# Designing a nanobody against a cyanovirin-N domain protein

The target was the cyanovirin-N domain-containing protein of *Scleroderma citrinum* Foug A.

Target sequence: MHLFSTSVSLILAALSTLAANLAFTGGCQYTSLSGSVLYATCQRTDGSNVSTSIDLNQCVANTNGNLFCSQNGNYSATCSGCGLSANAGYLVCTCNDYNQAGQSASIELDQCLTNSDGNLTC

Starting nanobody, numbered sequentially along the chain: EVQLVESGGGLVQPGGSLRLSCAASGYTSSIFFMGWYRQAPGKGREFVAAIPRDLPPDYADSVKGRFTISRDNSKNTVYLQMNSLRAEDTAVYYCAALVIGASTSYYWGQGTQVTVSS

A model of the two together, with the target as the first chain:
């Protein structure tokens, strides 16, 4: 049994995966939302920090008064009163259902966002 | 600008079926969802079913299990398969599209009459 060789391969694969993609809440701080644009300072894989932003309209949709991860979902076209939760992990809005009635809606941003070497992506 | 054209309405007996079609033309790449609404005489327009571009369809409670919305993206067409029709389904059915661009706009078709009668 080549324990040393097997252990090195598993560690390298795990580190490579972790190094490529950090969770939004675990790798970013000083978050703020201006309109639909999320601003943050995010850690790169080398440990340095970079200012970054992403328009959450690229990442989030409202469907029938509920928020979902969706490419170019344009949630802000049918949602209002949007902000970040106190723990900064959730986007919270009032969103129109299909009868155009406002519904309270939220989504955990870690479901949609990835910190890719300091850049927010979805 | 989007133009919507419905077809497939008609007279059917209770328990019967109809299939509505709505063909979209114009700047269809900006359509966020397409759906069906209906308006019975003396009532407001009510939601029936919708199918967003990238998410599962949704239905009004009154039609769940009887109606199915589907889409053919190659023809920019949505369909409403209506089964187990009831007298209370009698209405004008309107196709609708939500377009998101520089502003948010709803587009409506002309409507197609569905009559469920013995």
């Amino acid at each position: 049994m080549h324990l040393f060789s097997t252990s090195v391969s598993l560690i390298l694969a795990a580190l490579s995966t972790l190094a490529a993609n950090l969770a939004f809440t675990g790798g970013c701080q000083y978050t703020s939302l201006s309109g639909s644009v999320l601003y943050a300072t995010c850690q790169r894989t080398d440990g340095s920090n970079v200012s970054t932003s992403i328009d959450l309209n690229q990442c989030v949709a409202n469907t029938n008064g509920n928020l979902f991860c969706s490419q170019n979902g344009n949630y802000s076209a049918t949602c209002s009163g949007c902000g970040l939760s106190a723990n900064a992990g959730y986007l919270v809005c009032t969103c129109n259902d299909y009868n155009q009635a406002g519904q309270s809606a939220s989504i955990e941003l870690d479901q949609c966002l990835t910190n890719s070497d300091g850049n927010l992506t979805c | 600008e989007v133009q919507l054209v419905e077809s497939g309405g008609g007279l059917v007996q209770p328990g019967g079926s109809l299939r509505l079609s709505c063909a979209a033309s114009g700047y269809t790449s900006s359509i966020f969802f397409m759906g069906w609404y209906r308006q019975a005489p003396g009532k407001g327009r009510e939601f029936v079913a919708a199918i967003p571009r990238d998410l599962p369809p949704d239905y009004a409670d009154s039609v769940k299990g009887r109606f199915t919305i589907s889409r053919d993206n190659s023809k920019n067409t949505v369909y409403l398969q209506m089964n187990s029709l009831r007298a209370e389904d009698t209405a004008v059915y309107y196709c609708a599209a939500l377009v998101i661009g520089a502003s948010t706009s709803y587009y409506w078709g002309q409507g197609t009459q569905v009559t469920v009668s013995s």

All structures and binding effects described here came from computation rather than measurement.

## Round 1

Seemingly, the Ile100→Gln + Tyr106→His variant had lower predicted affinity than the starting design, which remained the reference. In the binder's CDR3, Ile100 had rested against target Ala77, and Tyr106 against target Gln100. The variant could not be placed reliably. Lost nonpolar packing may have been responsible, but neither mutation was tested alone.

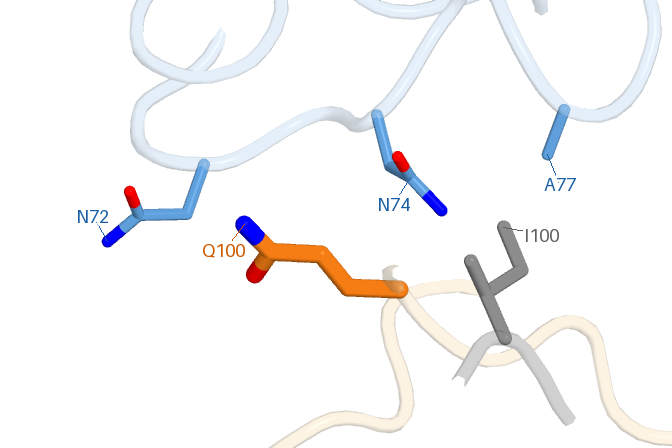
Binder Ile100→Gln near target Asn72, Asn74 and Ala77, with the old side chain gray, the new one orange and target residues blue. Here and below, any dashes link polar atoms that lie close in one sampled model; the text counts only contacts that most of the models share.

## Round 2

When Asp58→Ile + Tyr106→Met was introduced, binding was predicted to weaken. Binder Asp58, in CDR2, had lain against target Tyr98, and binder Tyr106 against target Gln100. The pair removed a charge and an aromatic ring, but no dependable pose emerged to show which mattered.

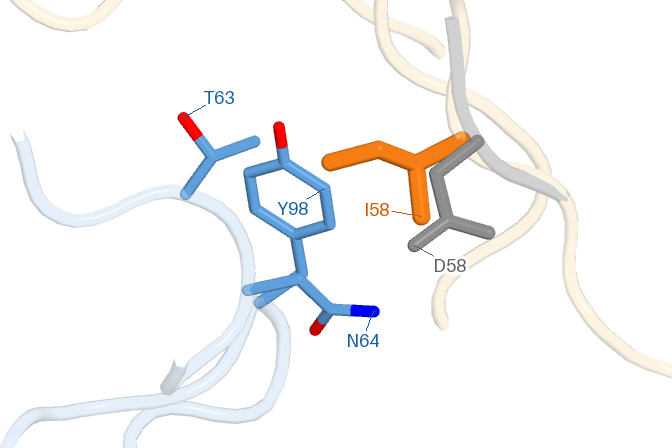
Binder Asp58→Ile, overlaid on the earlier design's pose, near target Thr63, Asn64 and Tyr98.

## Round 3

Consider Asp58→Trp. It left predicted binding about the same, and the reference stood. The indole kept the contact with target Tyr98 and also reached Thr63, Asn64 and Phe68. There was evidently room for bulk, but covering more surface brought no advantage.

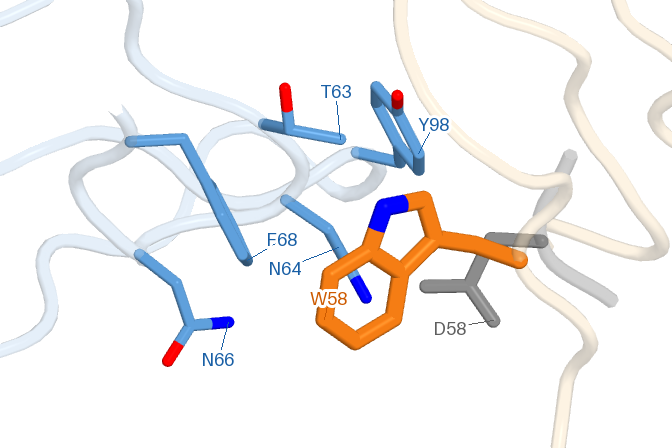
Binder Asp58→Trp among target Thr63, Asn64, Asn66, Phe68 and Tyr98.

## Round 4

Per the model, Ser103→Thr moved binding neither up nor down appreciably, and it was not kept. Neither side chain at this CDR3 position touched the target consistently, so the extra methyl group probably had little to act on.

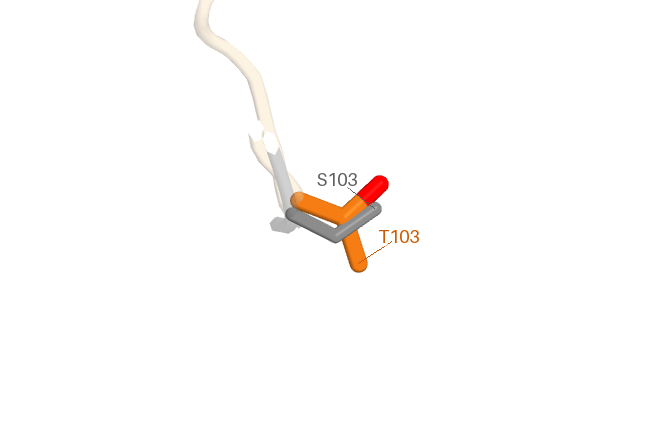
Binder Ser103→Thr, with no target residue close enough to draw.

## Round 5

The Met34→Ile + Pro52→Ser variant showed far higher predicted affinity and became the reference. Binder position 34, in CDR1, made no lasting target contact before or after, while position 52, in CDR2, only grazed target Thr63 and Tyr98 in both forms. Nearby, binder Arg53 gained a hydrogen bond to target Ser70. The mutated residues' own contacts did not explain the gain.

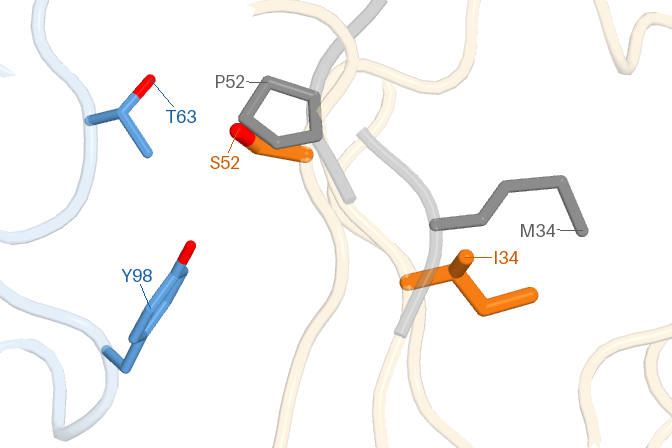
Binder Met34→Ile + Pro52→Ser, with target Thr63 and Tyr98.

## Round 6

With Ser52→Pro introduced, binding was predicted to improve, and this variant became the reference. The restored proline settled against target Thr63, and binder Asp58 switched its hydrogen bond from target Asn64 to Tyr98.

The design now differed from the start only by Met34→Ile, which isolated that mutation as the source of the large gain. This position usually faces a nanobody's core, so isoleucine may have helped by adjusting the loops from beneath.

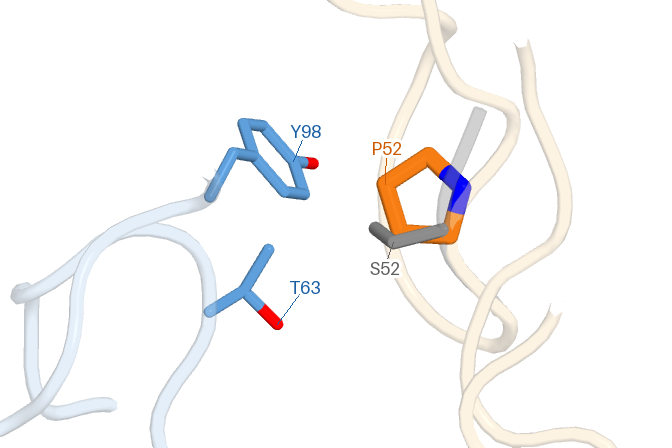
Binder Ser52→Pro beside target Thr63 and Tyr98.

## Round 7

Next came Ala50→Pro. It hurt predicted binding and was dropped. Both residues, at the base of the binder's CDR2, sat against target Tyr98, so the contacts offered no explanation. Proline restricts the backbone and lacks an amide hydrogen, which may have strained this segment.

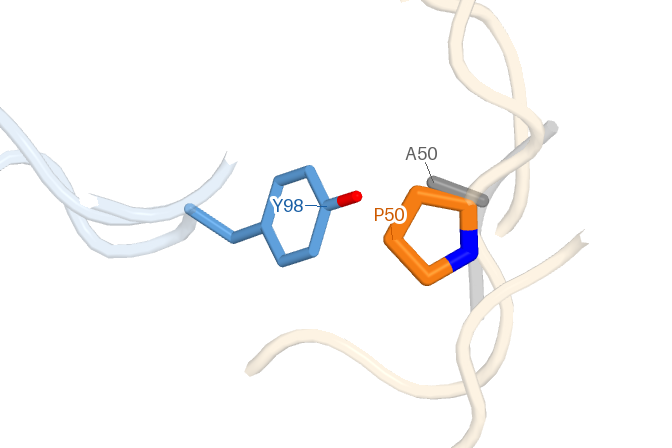
Binder Ala50→Pro beside target Tyr98.

## Round 8

In the model, Asp54→Gly moved binding sharply downward from the reference. Binder Asp54, in CDR2, had leaned on target Phe68 and hydrogen-bonded to Ser70. Glycine did neither, and binder Arg53 also lost its bond to the backbone of target Gln71. The aspartate probably both engaged the target and held its neighbor in position.

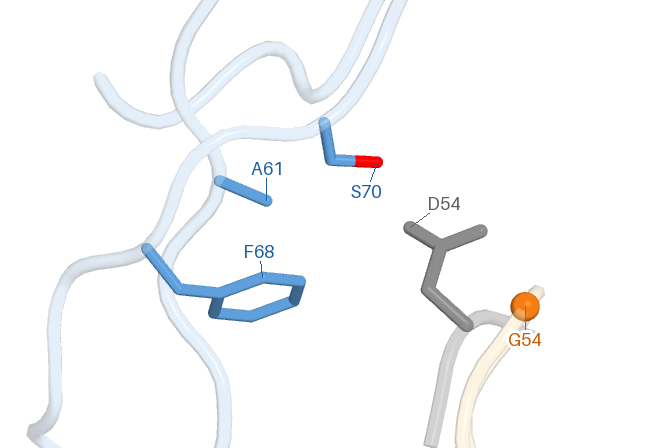
Binder Asp54→Gly near target Ala61, Phe68 and Ser70.

## Round 9

For Arg53→Ser + Asp58→His, computed affinity appeared far lower than the reference's. Binder Arg53 had hydrogen-bonded to target Ser70 and the backbone of Gln71 and Asn72, while binder Asp58 had bonded to target Tyr98. Serine was probably too short to replace arginine, though without a trustworthy pose the two effects remained unresolved.

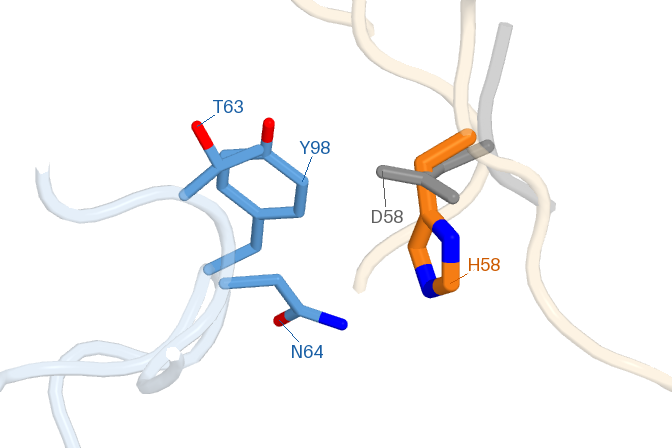
Binder Asp58→His near target Thr63, Asn64 and Tyr98.

## Round 10

Once Ala50→Asp + Thr104→Trp was introduced, binding was expected to weaken greatly. Binder Ala50 had adjoined target Tyr98, and binder Thr104, in CDR3, had brushed target Ala77. The variant found no convincing placement. A charge buried beside the aromatic ring, or an indole crowding the helix at Ala77, could have been the cause.

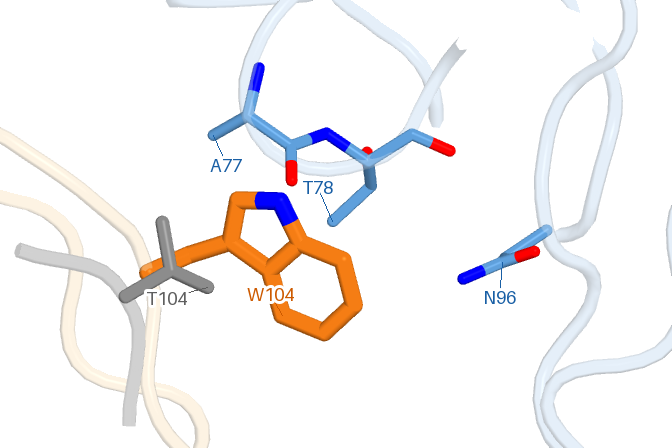
Binder Thr104→Trp, overlaid on the earlier design's pose, near target Ala77, Thr78 and Asn96.

## Round 11

Take Phe32→Leu + Leu55→Glu. The pair hurt predicted binding. In CDR1, binder Phe32 had lain against target Gly73, which leucine scarcely reached. In CDR2, binder Glu55 kept leucine's contacts with target Thr63 and Phe68, but a carboxylate probably suited that largely nonpolar patch less well. Either change could have contributed.

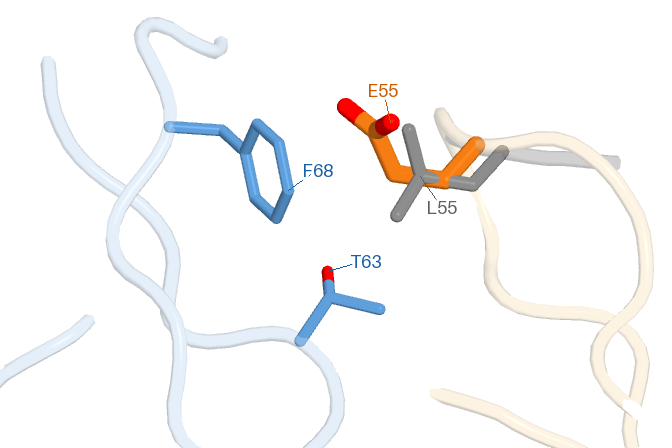
Binder Leu55→Glu beside target Thr63 and Phe68.

## Round 12

According to the model, binding after Phe33→Trp + Tyr106→Asn fell far below the reference. Binder Phe33, in CDR1, had pressed against target Tyr98, and binder Tyr106 against target Gln100. Tryptophan may have crowded the first site while asparagine underfilled the second, but the variant's pose was too uncertain to tell.

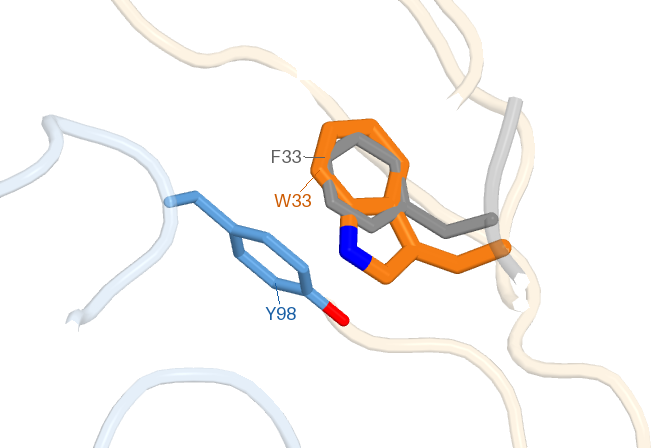
Binder Phe33→Trp beside target Tyr98.

## Round 13

The Asp54→Asn + Ile100→Phe variant had much lower predicted affinity than the reference. Binder Phe100 met target Asn74 and Ala77, as isoleucine had. Binder Asn54, however, lost target Phe68 and merely skimmed Ser70. Binder Arg53 again lost its bond to target Gln71, and binder Phe32 shifted from target Gly73 to Ala61 and Thr63. The resemblance to round 8 suggested that an amide could not replace the carboxylate, although Ile100→Phe may also have contributed.

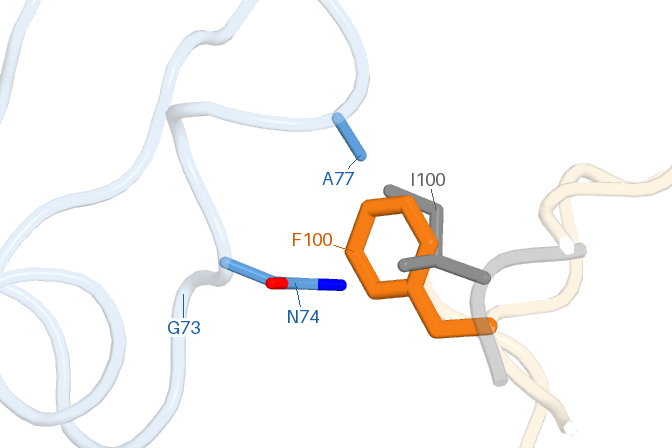
Binder Ile100→Phe near target Gly73, Asn74 and Ala77.

## Round 14

When the binder received Phe33→Lys + Leu55→Ser, binding was predicted to weaken severely. Binder Phe33 had covered part of target Tyr98, and binder Leu55 had spanned target Thr63 and Phe68. No reliable pose resulted, plausibly because hydrophobic side chains had given way to a charged one and a small polar one.

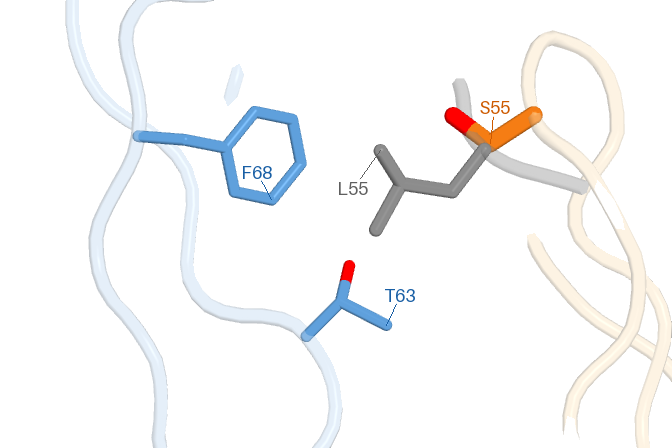
Binder Leu55→Ser, overlaid on the earlier design's pose, beside target Thr63 and Phe68.

## Round 15

Now consider Phe32→Thr + Asp54→Ser. It hurt predicted binding badly. Binder Thr32 lost the contact with target Gly73, and binder Ser54 gave up target Phe68 and kept only a faint touch on Ser70. As with the other replacements of Asp54, the bond from binder Arg53 to the backbone of target Gln71 disappeared, again suggesting that these CDR2 neighbors worked together.

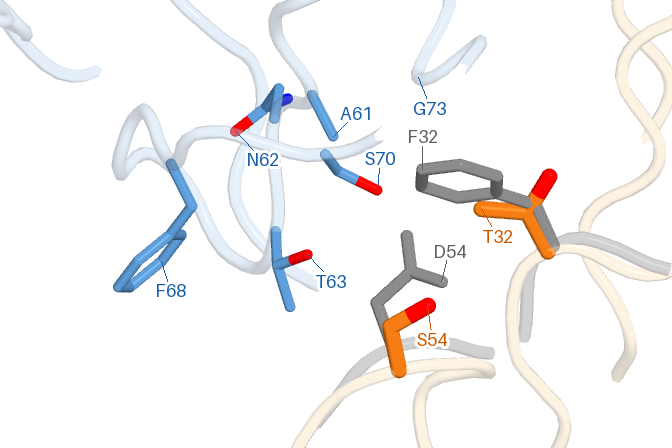
Binder Phe32→Thr + Asp54→Ser, with target Ala61, Asn62, Thr63, Phe68, Ser70 and Gly73.

## Round 16

Per the model, Phe32→Leu + Leu55→Gly moved binding downward. Binder Leu32 hardly reached target Gly73, Gly55 lost the packing against target Thr63 and Phe68, and binder Asp58 traded its bond to target Tyr98 for one to Asn64. Round 11 shared Phe32→Leu and fared similarly, so neither loss could be assigned to position 55 alone.

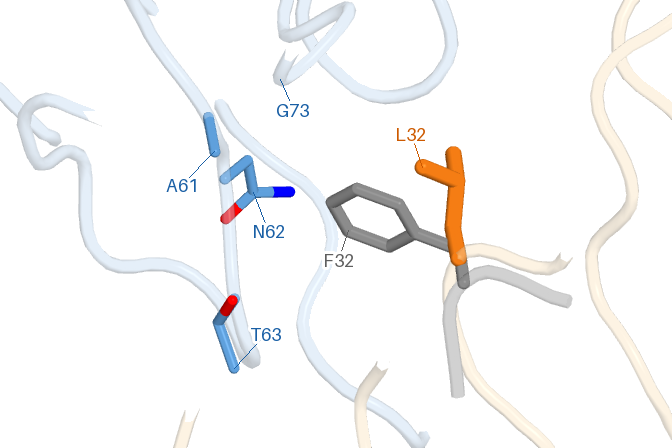
Binder Phe32→Leu near target Ala61, Asn62, Thr63 and Gly73.

## Round 17

Seemingly, the Thr104→Ile variant's computed affinity was lower than the reference's. Isoleucine made fuller contact with target Ala77 than threonine had, but binder Ile100 lost touch with target Asn74. The larger side chain may have gained its contact by displacing the rest of CDR3.

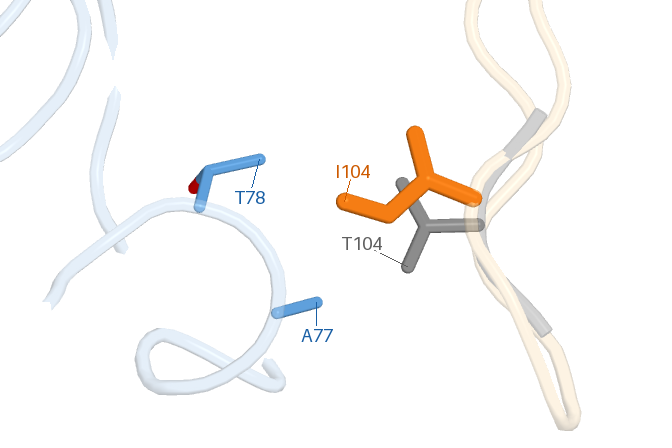
Binder Thr104→Ile beside target Ala77 and Thr78.

## Round 18

With Phe33→His + Asp58→Met in place, binding was predicted to weaken greatly. Binder His33 still met target Tyr98. Binder Met58 spread across target Thr63, Asn64 and Tyr98 but lacked aspartate's hydrogen bond to the tyrosine, while binder Tyr106 gained a bond to target Gln100. Since position 58 had tolerated tryptophan in the starting design, the more polar ring at 33 was a plausible cause, though an unproven one.

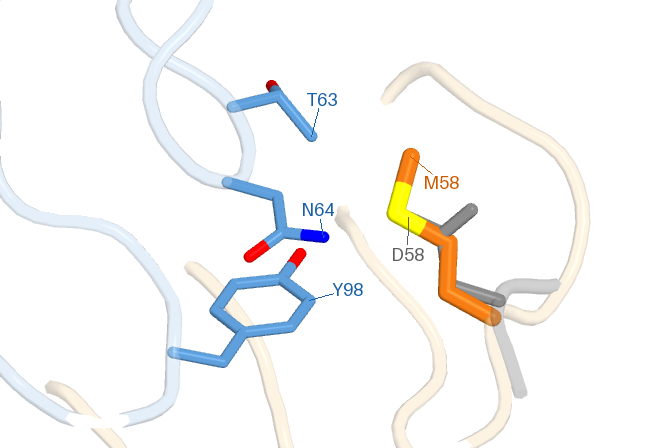
Binder Asp58→Met near target Thr63, Asn64 and Tyr98.

## Round 19

Turn to Phe32→His + Thr104→Ala. The pair helped predicted binding and was carried forward. Where phenylalanine had rested on target Gly73, binder His32 hydrogen-bonded to target Thr63 and the backbone of Asn62. Binder Ala104 nestled against target Ala77, although binder Arg53 lost its bond to the backbone of target Asn72. A polar ring may have suited the target's strand, and a methyl group its helix, but neither mutation could be credited separately.

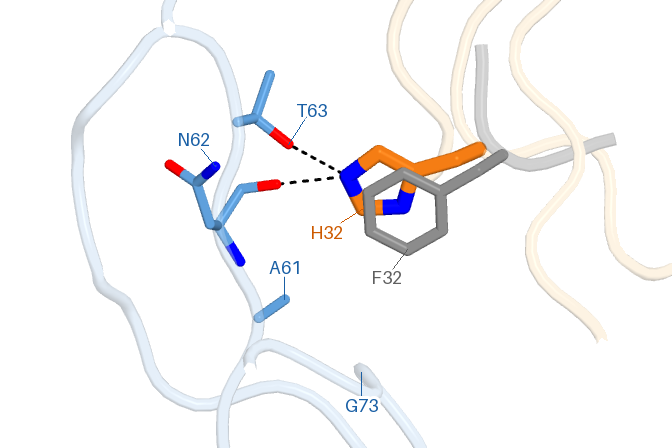
Binder Phe32→His near target Ala61, Asn62, Thr63 and Gly73.

## What the target asked of a binder

The best design carried Phe32→His + Met34→Ile + Thr104→Ala and was predicted to bind far better than the start, through a confidently modelled interface.

Final sequence: EVQLVESGGGLVQPGGSLRLSCAASGYTSSIHFIGWYRQAPGKGREFVAAIPRDLPPDYADSVKGRFTISRDNSKNTVYLQMNSLRAEDTAVYYCAALVIGASASYYWGQGTQVTVSS

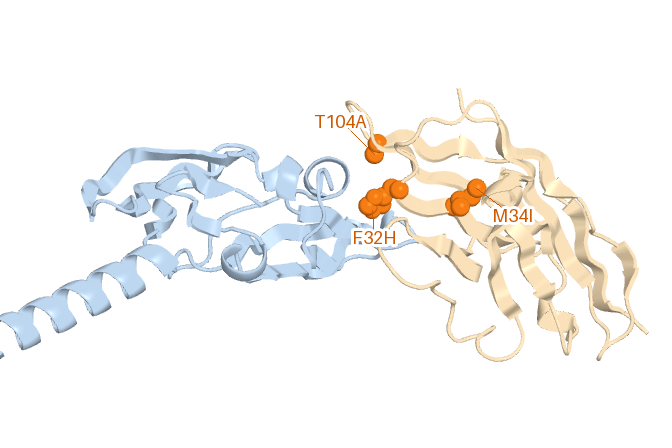
The final complex, with the target pale blue, the binder pale orange and side chains differing from the start as orange spheres.

The predictions favored enclosing target Tyr98 with the binder's aromatic Phe33, small Ala50 and hydrogen-bonding Asp58. Framework Tyr37 and Phe47, never varied, completed the enclosure and hydrogen-bonded to the target's Tyr98 backbone and Asn99, respectively.

In CDR2, they favored binder Arg53 and Asp54 as polar partners for target Ser70 and the Gln71 backbone, with nonpolar Pro52 and Leu55 over the target's Thr63 and Phe68 patch. In CDR3, binder Ile100 and a small residue at 104 met target Ala77, while binder Tyr106 lay against target Gln100. In CDR1, the preferred design had a hydrogen-bonding ring at 32 and, outside the interface, isoleucine at 34, the clearest single gain.

The predictions argued against removing binder Asp54, placing proline at 50 or enlarging 104. On the weaker evidence of paired mutations, they also discouraged shortening Arg53, replacing Phe33 or Tyr106, and making 55 polar. Extra contact alone, as at 58 and 104, was no guarantee of better predicted binding.